Nanobody mutations against an EF-hand domain-containing protein from Cyanophyceae

The nanobody covers a largely helical surface of this EF-hand domain-containing protein, where nonpolar side chains lie among polar ones beside a loop rich in serine, threonine and asparagine. Every structure and outcome here comes from computation, and none from a laboratory measurement.

Target sequence: MATEQELRSLFDKLDRDQDGKVSLNDIFLSPGLSTIILLETSTNTPQELLAQSNLDKNDSITYEELKKVVKKAGNLT

Starting nanobody: EVQLVESGGGLVQAGGSLRLFCAASGFTTPIYGMAWLRQAPGKRREWVAYIYDGGDTRYADSVRDRFTISRDNAKNTVSLQMNSLKPEDTAIYFCAAIYMVYFEDPGAGSLVMHWGQGTQVTVSS

Modelled complex:
């Protein structure tokens, strides 16, 4: 599945400064991005995913960091 | 308290059809979308169908053109019509809802996904 292309597109829309980083709080408030994350990982909350990665909701992350979180918890290929 | 109750599961022969139903209750915020997930023996739970609040749908490749998700907006219910069933479709099927939760922390909120206890679908050859 090409879910990575969809994740990239939605991440880029949130990265308004084009600095490669988006806050986790903004990600979790985004219905499009959060829906894909929850569905692909079959998880109750994004916070459960972040606990495994030692991240906080106030942190900003890159797309590659987001991809690693989703891959670790789910089945992103 | 949020509750999702699945029904309609059972035993069916390959090539047959089943329709699953889900009743959702206890929501105090709008539901952004509803999904069907499944967990087959020895596999992780995976989504198979999703319906957005606006009515647009998405399907996993393995069920495309065989399964149809439908929603009754007035009752917060969703159904899954499953046609041309295969033994590989054998699984526990869960109804899920995606909705917003606000935390007591300043500026905190998150979409969450909640699912029910599931209903068993067994497809015999």
């Amino acid at each position: 599945m090409a879910t990575e292309q969809e994740l990239r597109s939605l991440f880029d829309k949130l990265d308004r400064d084009q600095d490669g980083k988006v806050s986790l709080n903004d990600i979790f408030l985004s219905p499009g991005l959060s829906t894909i994350i929850l569905l692909e990982t079959s998880t109750n909350t994004p916070q459960e995913l972040l606990a495994q990665s030692n991240l906080d909701k106030n942190d900003s992350i890159t797309y590659e960091e987001l991809k690693k979180v989703v891959k670790k918890a789910g089945n992103l290929t | 308290e949020v509750q999702l109750v699945e029904s309609g599961g059972g035993l069916v022969q390959a090539g047959g059809s089943l329709r699953l139903f889900c009743a959702a209750s206890g929501f105090t915020t709008p539901i952004y979308g509803m999904a069907w997930l499944r967990q087959a023996p020895g596999k992780r739970r995976e989504w198979v169908a999703y319906i957005y609040d606006g009515g647009d749908t998405r399907y996993a490749d393995s069920v495309r053109d065989r399964f149809t998700i439908s929603r009754d907006n007035a009752k917060n219910t969703v159904s899954l019509q499953m046609n041309s069933l295969k033994p590989e479709d054998t699984a526990i099927y869960f109804c899920a809802a995606i909705y917003m939760v606000y935390f007591e922390d300043p500026g905190a909120g998150s979409l969450v996904m909640h699912w029910g206890q599931g209903t068993q679908v067994t497809v015999s050859s």

Residues are numbered sequentially along each chain, not by an antibody scheme. Each step mutates the parent, the best nanobody so far, and is compared with it.

Q: Step 1 is A35K/R58H. In CDR1, A35 grazes target L39, and in CDR2, R58 forms a salt bridge with target E6. What happens?

A: Predicted binding is reduced, so the parent stays. The variant cannot be placed reliably on the target. Losing the salt bridge or crowding a lysine against leucine could each be responsible.

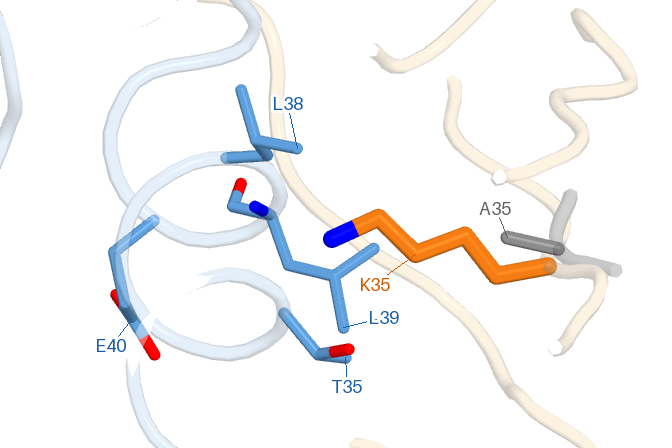
A35K laid onto the parent's pose near target T35, L38, L39 and E40, with the old side chain gray, the new one orange and target residues blue. The close-ups each come from a single predicted structure, whose polar contacts are dashed; some don't hold up in repeat predictions, and the text doesn't count them.

Q: Step 2 is Y50W/H114Y. Y50 in CDR2 rests against target T35 and L39, while H114 in CDR3 brushes target N44. How do larger rings fare?

A: Predicted binding is essentially unchanged, and neither mutation is kept. Both new rings meet the same partners as the old ones, although binder I98 gains contact with target L38.

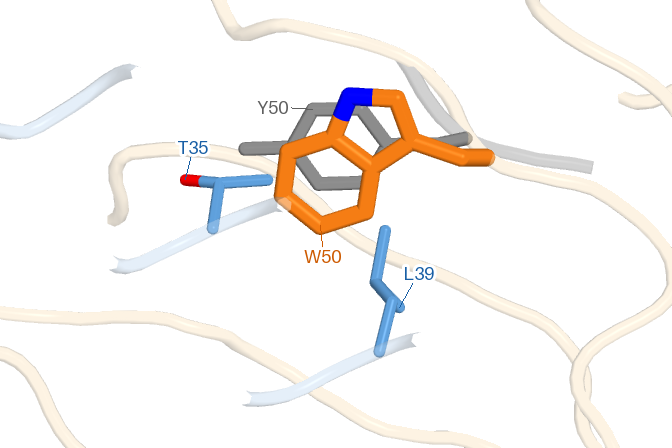
Y50W beside target T35 and L39.

Q: Step 3, G109D, replaces a CDR3 glycine that lightly touches target N25 and L29. Does a charge here matter?

A: The modelled interaction stays about as strong, and the parent is retained. D109 only skims L29. Binder R44 reaches target G74 and the backbone of binder G107 hydrogen-bonds to target K57, without evident benefit.

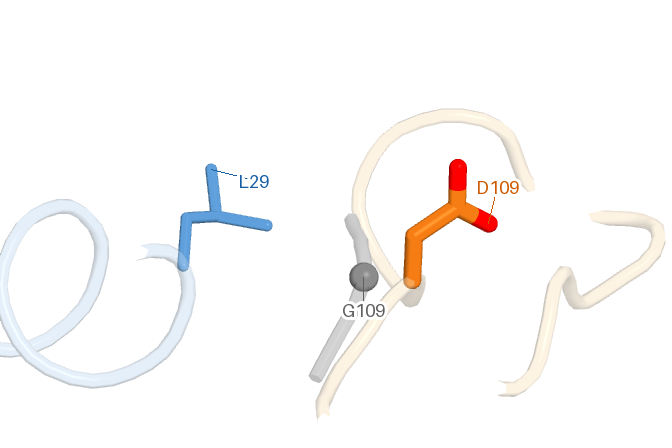
G109D next to target L29.

Q: Step 4 is A35L/R58L. What follows when leucines replace the alanine near target L39 and the arginine paired with target E6?

A: Predicted affinity falls, and the pair is dropped. There is no dependable pose to inspect. As in step 1, the salt-bridging arginine goes and position 35 grows, so the two possible causes remain entangled.

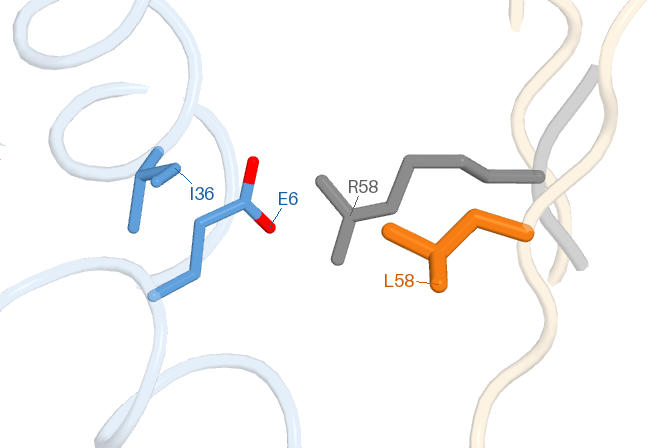
R58L with target E6 and I36.

Q: Step 5 is M100R/V112P, both in CDR3. M100 makes slight contact with target L29, and V112 lies against target T45. What is the effect?

A: This variant is expected to be a much weaker binder and is discarded. Its placement is uncertain. Proline might distort the backbone beside binder M113, which hydrogen-bonds to target N44, or arginine might suit the nonpolar L29 poorly.

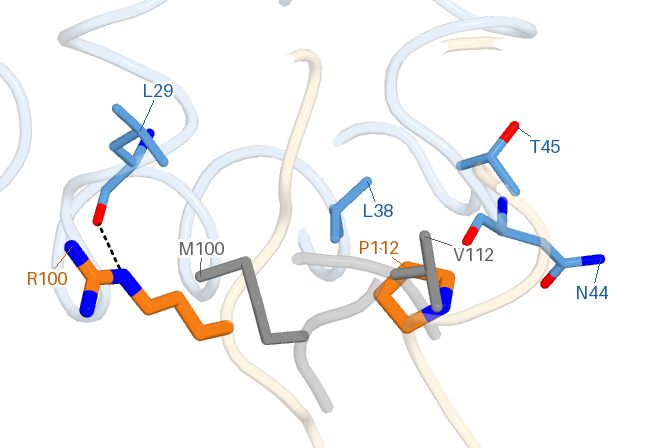
M100R/V112P with target L29, L38, N44 and T45.

Q: Step 6, P106W, changes a CDR3 proline that has no consistent contact with the target. What does tryptophan do there?

A: Predicted affinity rises, and P106W joins the parent. The new ring lies against target F28, P46, Q47, L50 and K57. Its broad face probably buries nonpolar surface that proline leaves uncovered.

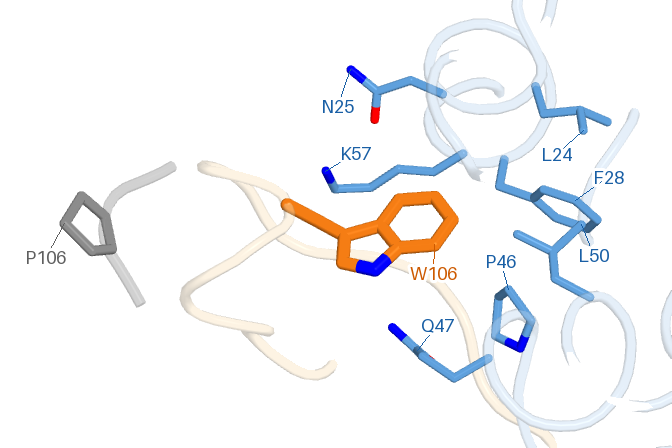
P106W, with the old binder laid onto the new pose, among target residues including F28, P46, Q47, L50 and K57.

Q: Step 7 is S110G. This CDR3 serine sits at the fringe of target F28 and P46. What comes of removing its side chain?

A: The modelled interaction gets stronger, so S110G is carried forward. G110 just brushes F28, and binder F103 now settles against P46. Removing a hydroxyl from nonpolar surroundings may help, as may a small adjustment of the loop.

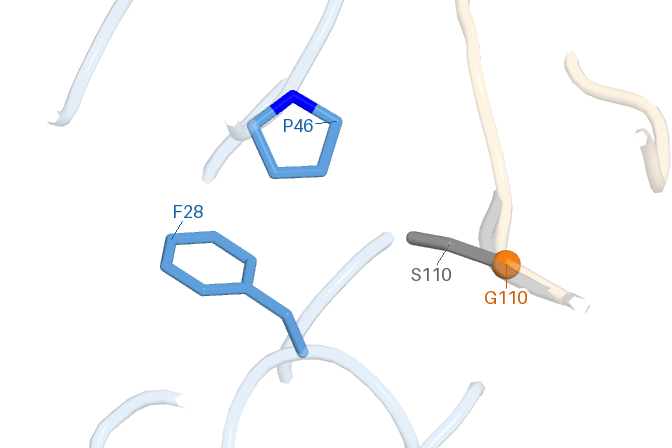
S110G near target F28 and P46.

Q: Step 8, F103D, exchanges the CDR3 ring that covers target P46 and Q47 for an acid. How does it compare?

A: Predicted binding is reduced, and F103 stays. D103 hydrogen-bonds to Q47, and the backbone of binder D105 bonds to target K57. These polar gains apparently fail to repay the lost aromatic packing.

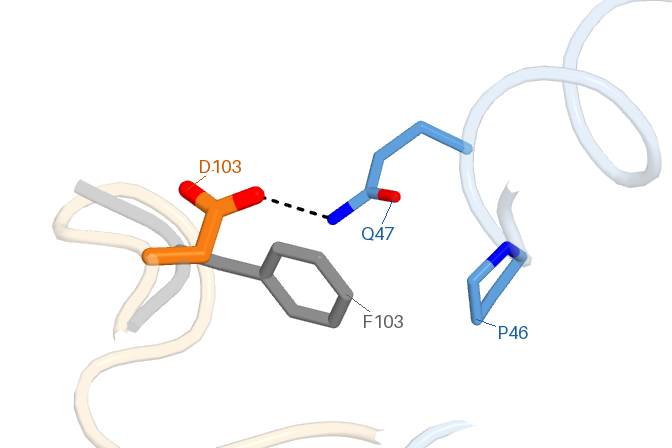
F103D beside target P46 and Q47.

Q: Step 9 is L111D. In CDR3, L111 nestles against target P31 and S34. What does aspartate bring?

A: A weaker binder is expected, so the parent keeps leucine. D111 hydrogen-bonds to target S34 and T35, but stripping water from a charged group and giving up nonpolar contact probably cost more than those bonds return.

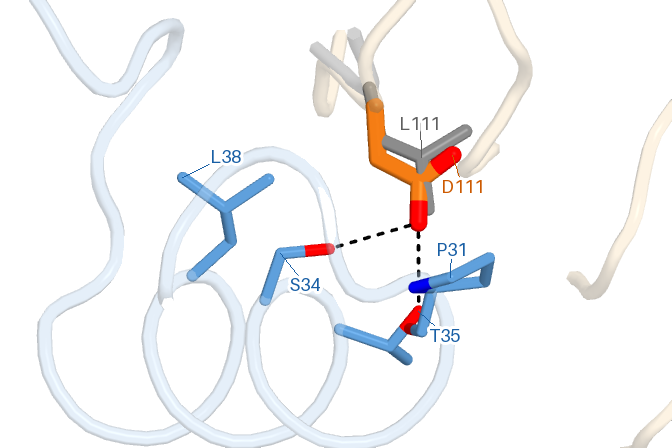
L111D with target P31, S34, T35 and L38.

Q: Step 10, G33V, adds a side chain at a CDR1 position with no regular target partner. Does anything change?

A: Predicted binding is improved, and V33 enters the parent. It touches target T35 only lightly, while binder Y50 loses that contact. In the framework, R44 meets target G74 and hydrogen-bonds to the backbone of target E40, and R45 rearranges its bonding to target S42. Valine may subtly shift how the nanobody sits, but its own contact does not explain the gain.

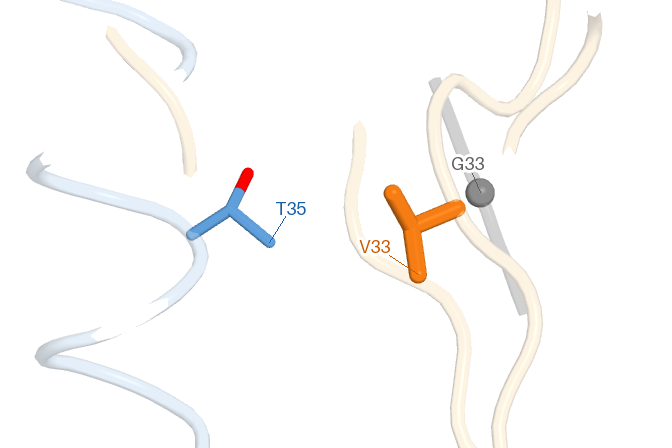
G33V next to target T35.

Q: Step 11 is W106Y. In the current parent, W106 spans target N25, F28, L29, P46, Q47, L50 and K57. How does tyrosine perform?

A: The modelled interaction gets weaker, and the mutation is set aside. Y106 keeps only Q47 and K57. Binder L111 regains target S34, but binder R44, F103 and D105 lose contacts with target E40, P46 and Q47, respectively. The smaller ring seems unable to cover the nonpolar part of the patch.

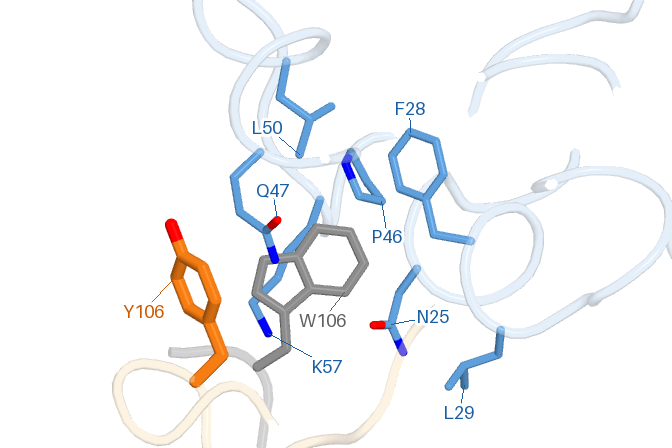
W106Y among target N25, F28, L29, P46, Q47, L50 and K57.

Q: Step 12, W106H, replaces the same tryptophan on the patch around target F28 and L50. What about histidine?

A: Predicted affinity falls sharply, so W106 remains. H106 holds no stable target contact. Binder R44 loses target E40 and G74, and binder F103 loses target P46, though L111 again picks up target S34. Smaller and more polar than tryptophan, histidine probably leaves the patch bare, much as proline does.

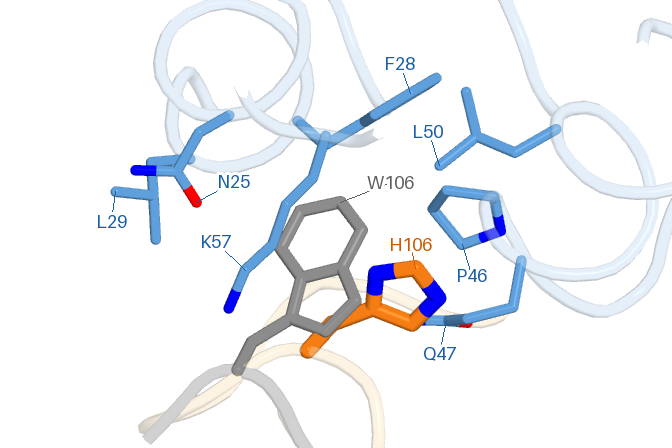
W106H with target N25, F28, L29, P46, Q47, L50 and K57.

Q: Step 13, Y50F, removes the hydroxyl from the CDR2 ring that now leans on target L39. What results?

A: Predicted affinity holds about level, and the parent keeps tyrosine. F50 still meets L39, and framework W47 gains target T3. The hydroxyl appears to contribute little.

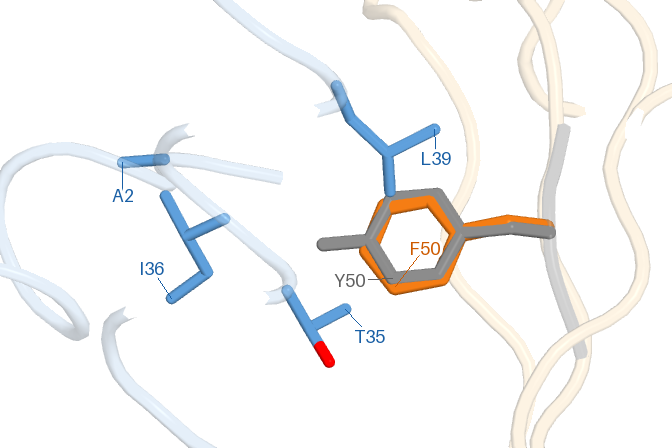
Y50F near target A2, T35, I36 and L39.

Q: Step 14 is L111S. The parent's leucine lies against target P31. How does a small, uncharged polar residue fare?

A: Predicted binding is reduced, and L111 is retained. Serine only grazes target F28, P31, S34, L38 and P46. Binder V33 closes on target T35, while binder W106 loses target L29. Together with L111D, this suggests that the position needs nonpolar bulk.

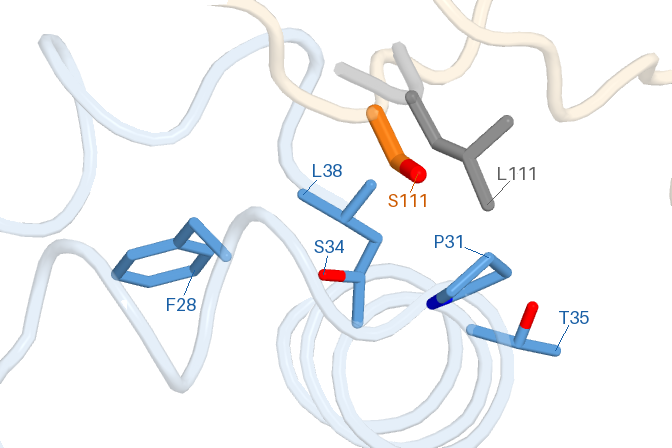
L111S with target F28, P31, S34, T35 and L38.

Q: Step 15 is Y32F. This CDR1 tyrosine rests on target P31. Does its hydroxyl matter?

A: The modelled interaction is much the same, so the mutation is not adopted. F32 also rests on P31, which suggests that the ring supplies the contact.

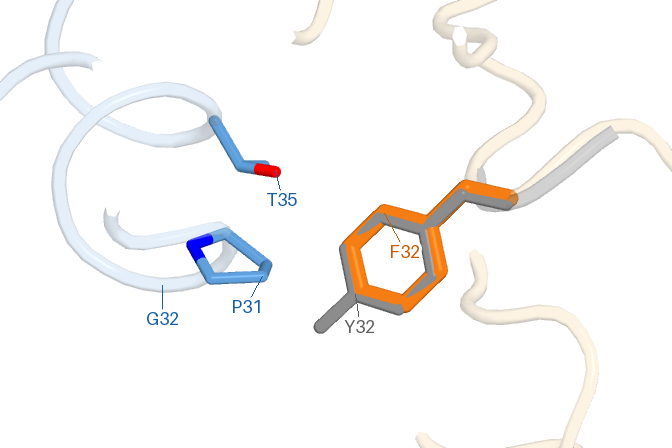
Y32F beside target P31, G32 and T35.

Q: Step 16 is Y50W/G110L. Y50 contacts target L39, and G110 now has no persistent target partner. What happens when both grow?

A: The variant is expected to be a stronger binder, and both mutations are kept. W50 covers target T3, T35, I36 and L39, and L110 sits against target P46. Binder W47 and L111 gain target T3 and S34, while binder F103, D105 and W106 lose contacts with target P46, Q47 and L29, respectively. Added nonpolar packing is the likely reason, which fits the idea that serine's drawback at position 110 is polarity more than size. Neither mutation can take sole credit, since the neutral result with Y50W in step 2 involves another parent and another accompanying mutation.

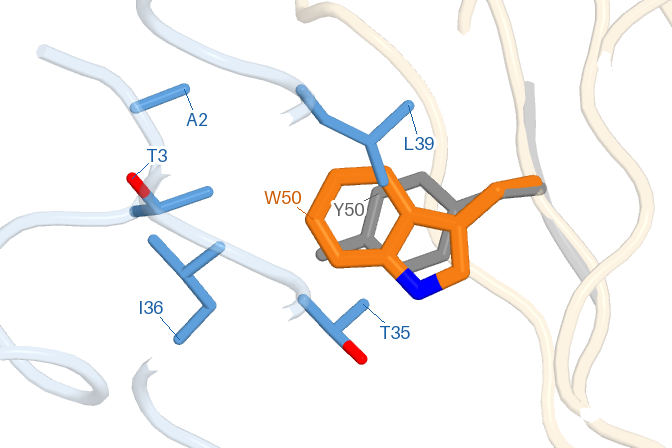
Y50W among target A2, T3, T35, I36 and L39.

The best design overall is the step 16 variant, G33V/Y50W/P106W/S110L relative to the start. Its predicted binding is greatly improved over the starting nanobody, and its interface is modelled with confidence.

Final nanobody: EVQLVESGGGLVQAGGSLRLFCAASGFTTPIYVMAWLRQAPGKRREWVAWIYDGGDTRYADSVRDRFTISRDNAKNTVSLQMNSLKPEDTAIYFCAAIYMVYFEDWGAGLLVMHWGQGTQVTVSS

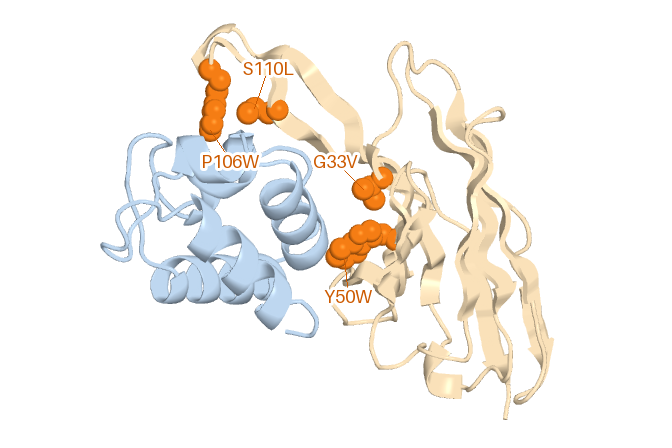
The whole final complex, with the target pale blue, the binder pale orange and side chains that differ from the start as orange spheres.

Against this target, the predictions favor broad nonpolar coverage from the binder's CDR3. Tryptophan is the best residue tried at 106, lying against target N25, F28, L50 and K57. Phenylalanine suits 103, beside target Q47, and leucine suits 111, on target P31 and S34. Valine is preferred to glycine at 33. Binder W50 and L110 are favored as a pair, one on the target helix bearing T35 and L39, the other on target P46. At binder position 32, tyrosine and phenylalanine serve about equally.

The rest of the modelled interface is not probed by single mutations. Binder Y52 and I98 meet target T35, while V112, M113 and W115 line the target loop from S42 to T45. Framework R44, R45 and W47 reach target G74, S42 and E40, and binder R58 pairs with target E6.

The predictions disfavor smaller rings at binder position 106, aspartate at 103, and aspartate or serine at 111, even where new hydrogen bonds form. They also argue against enlarging A35 while replacing R58, and strongly against combining M100R with V112P.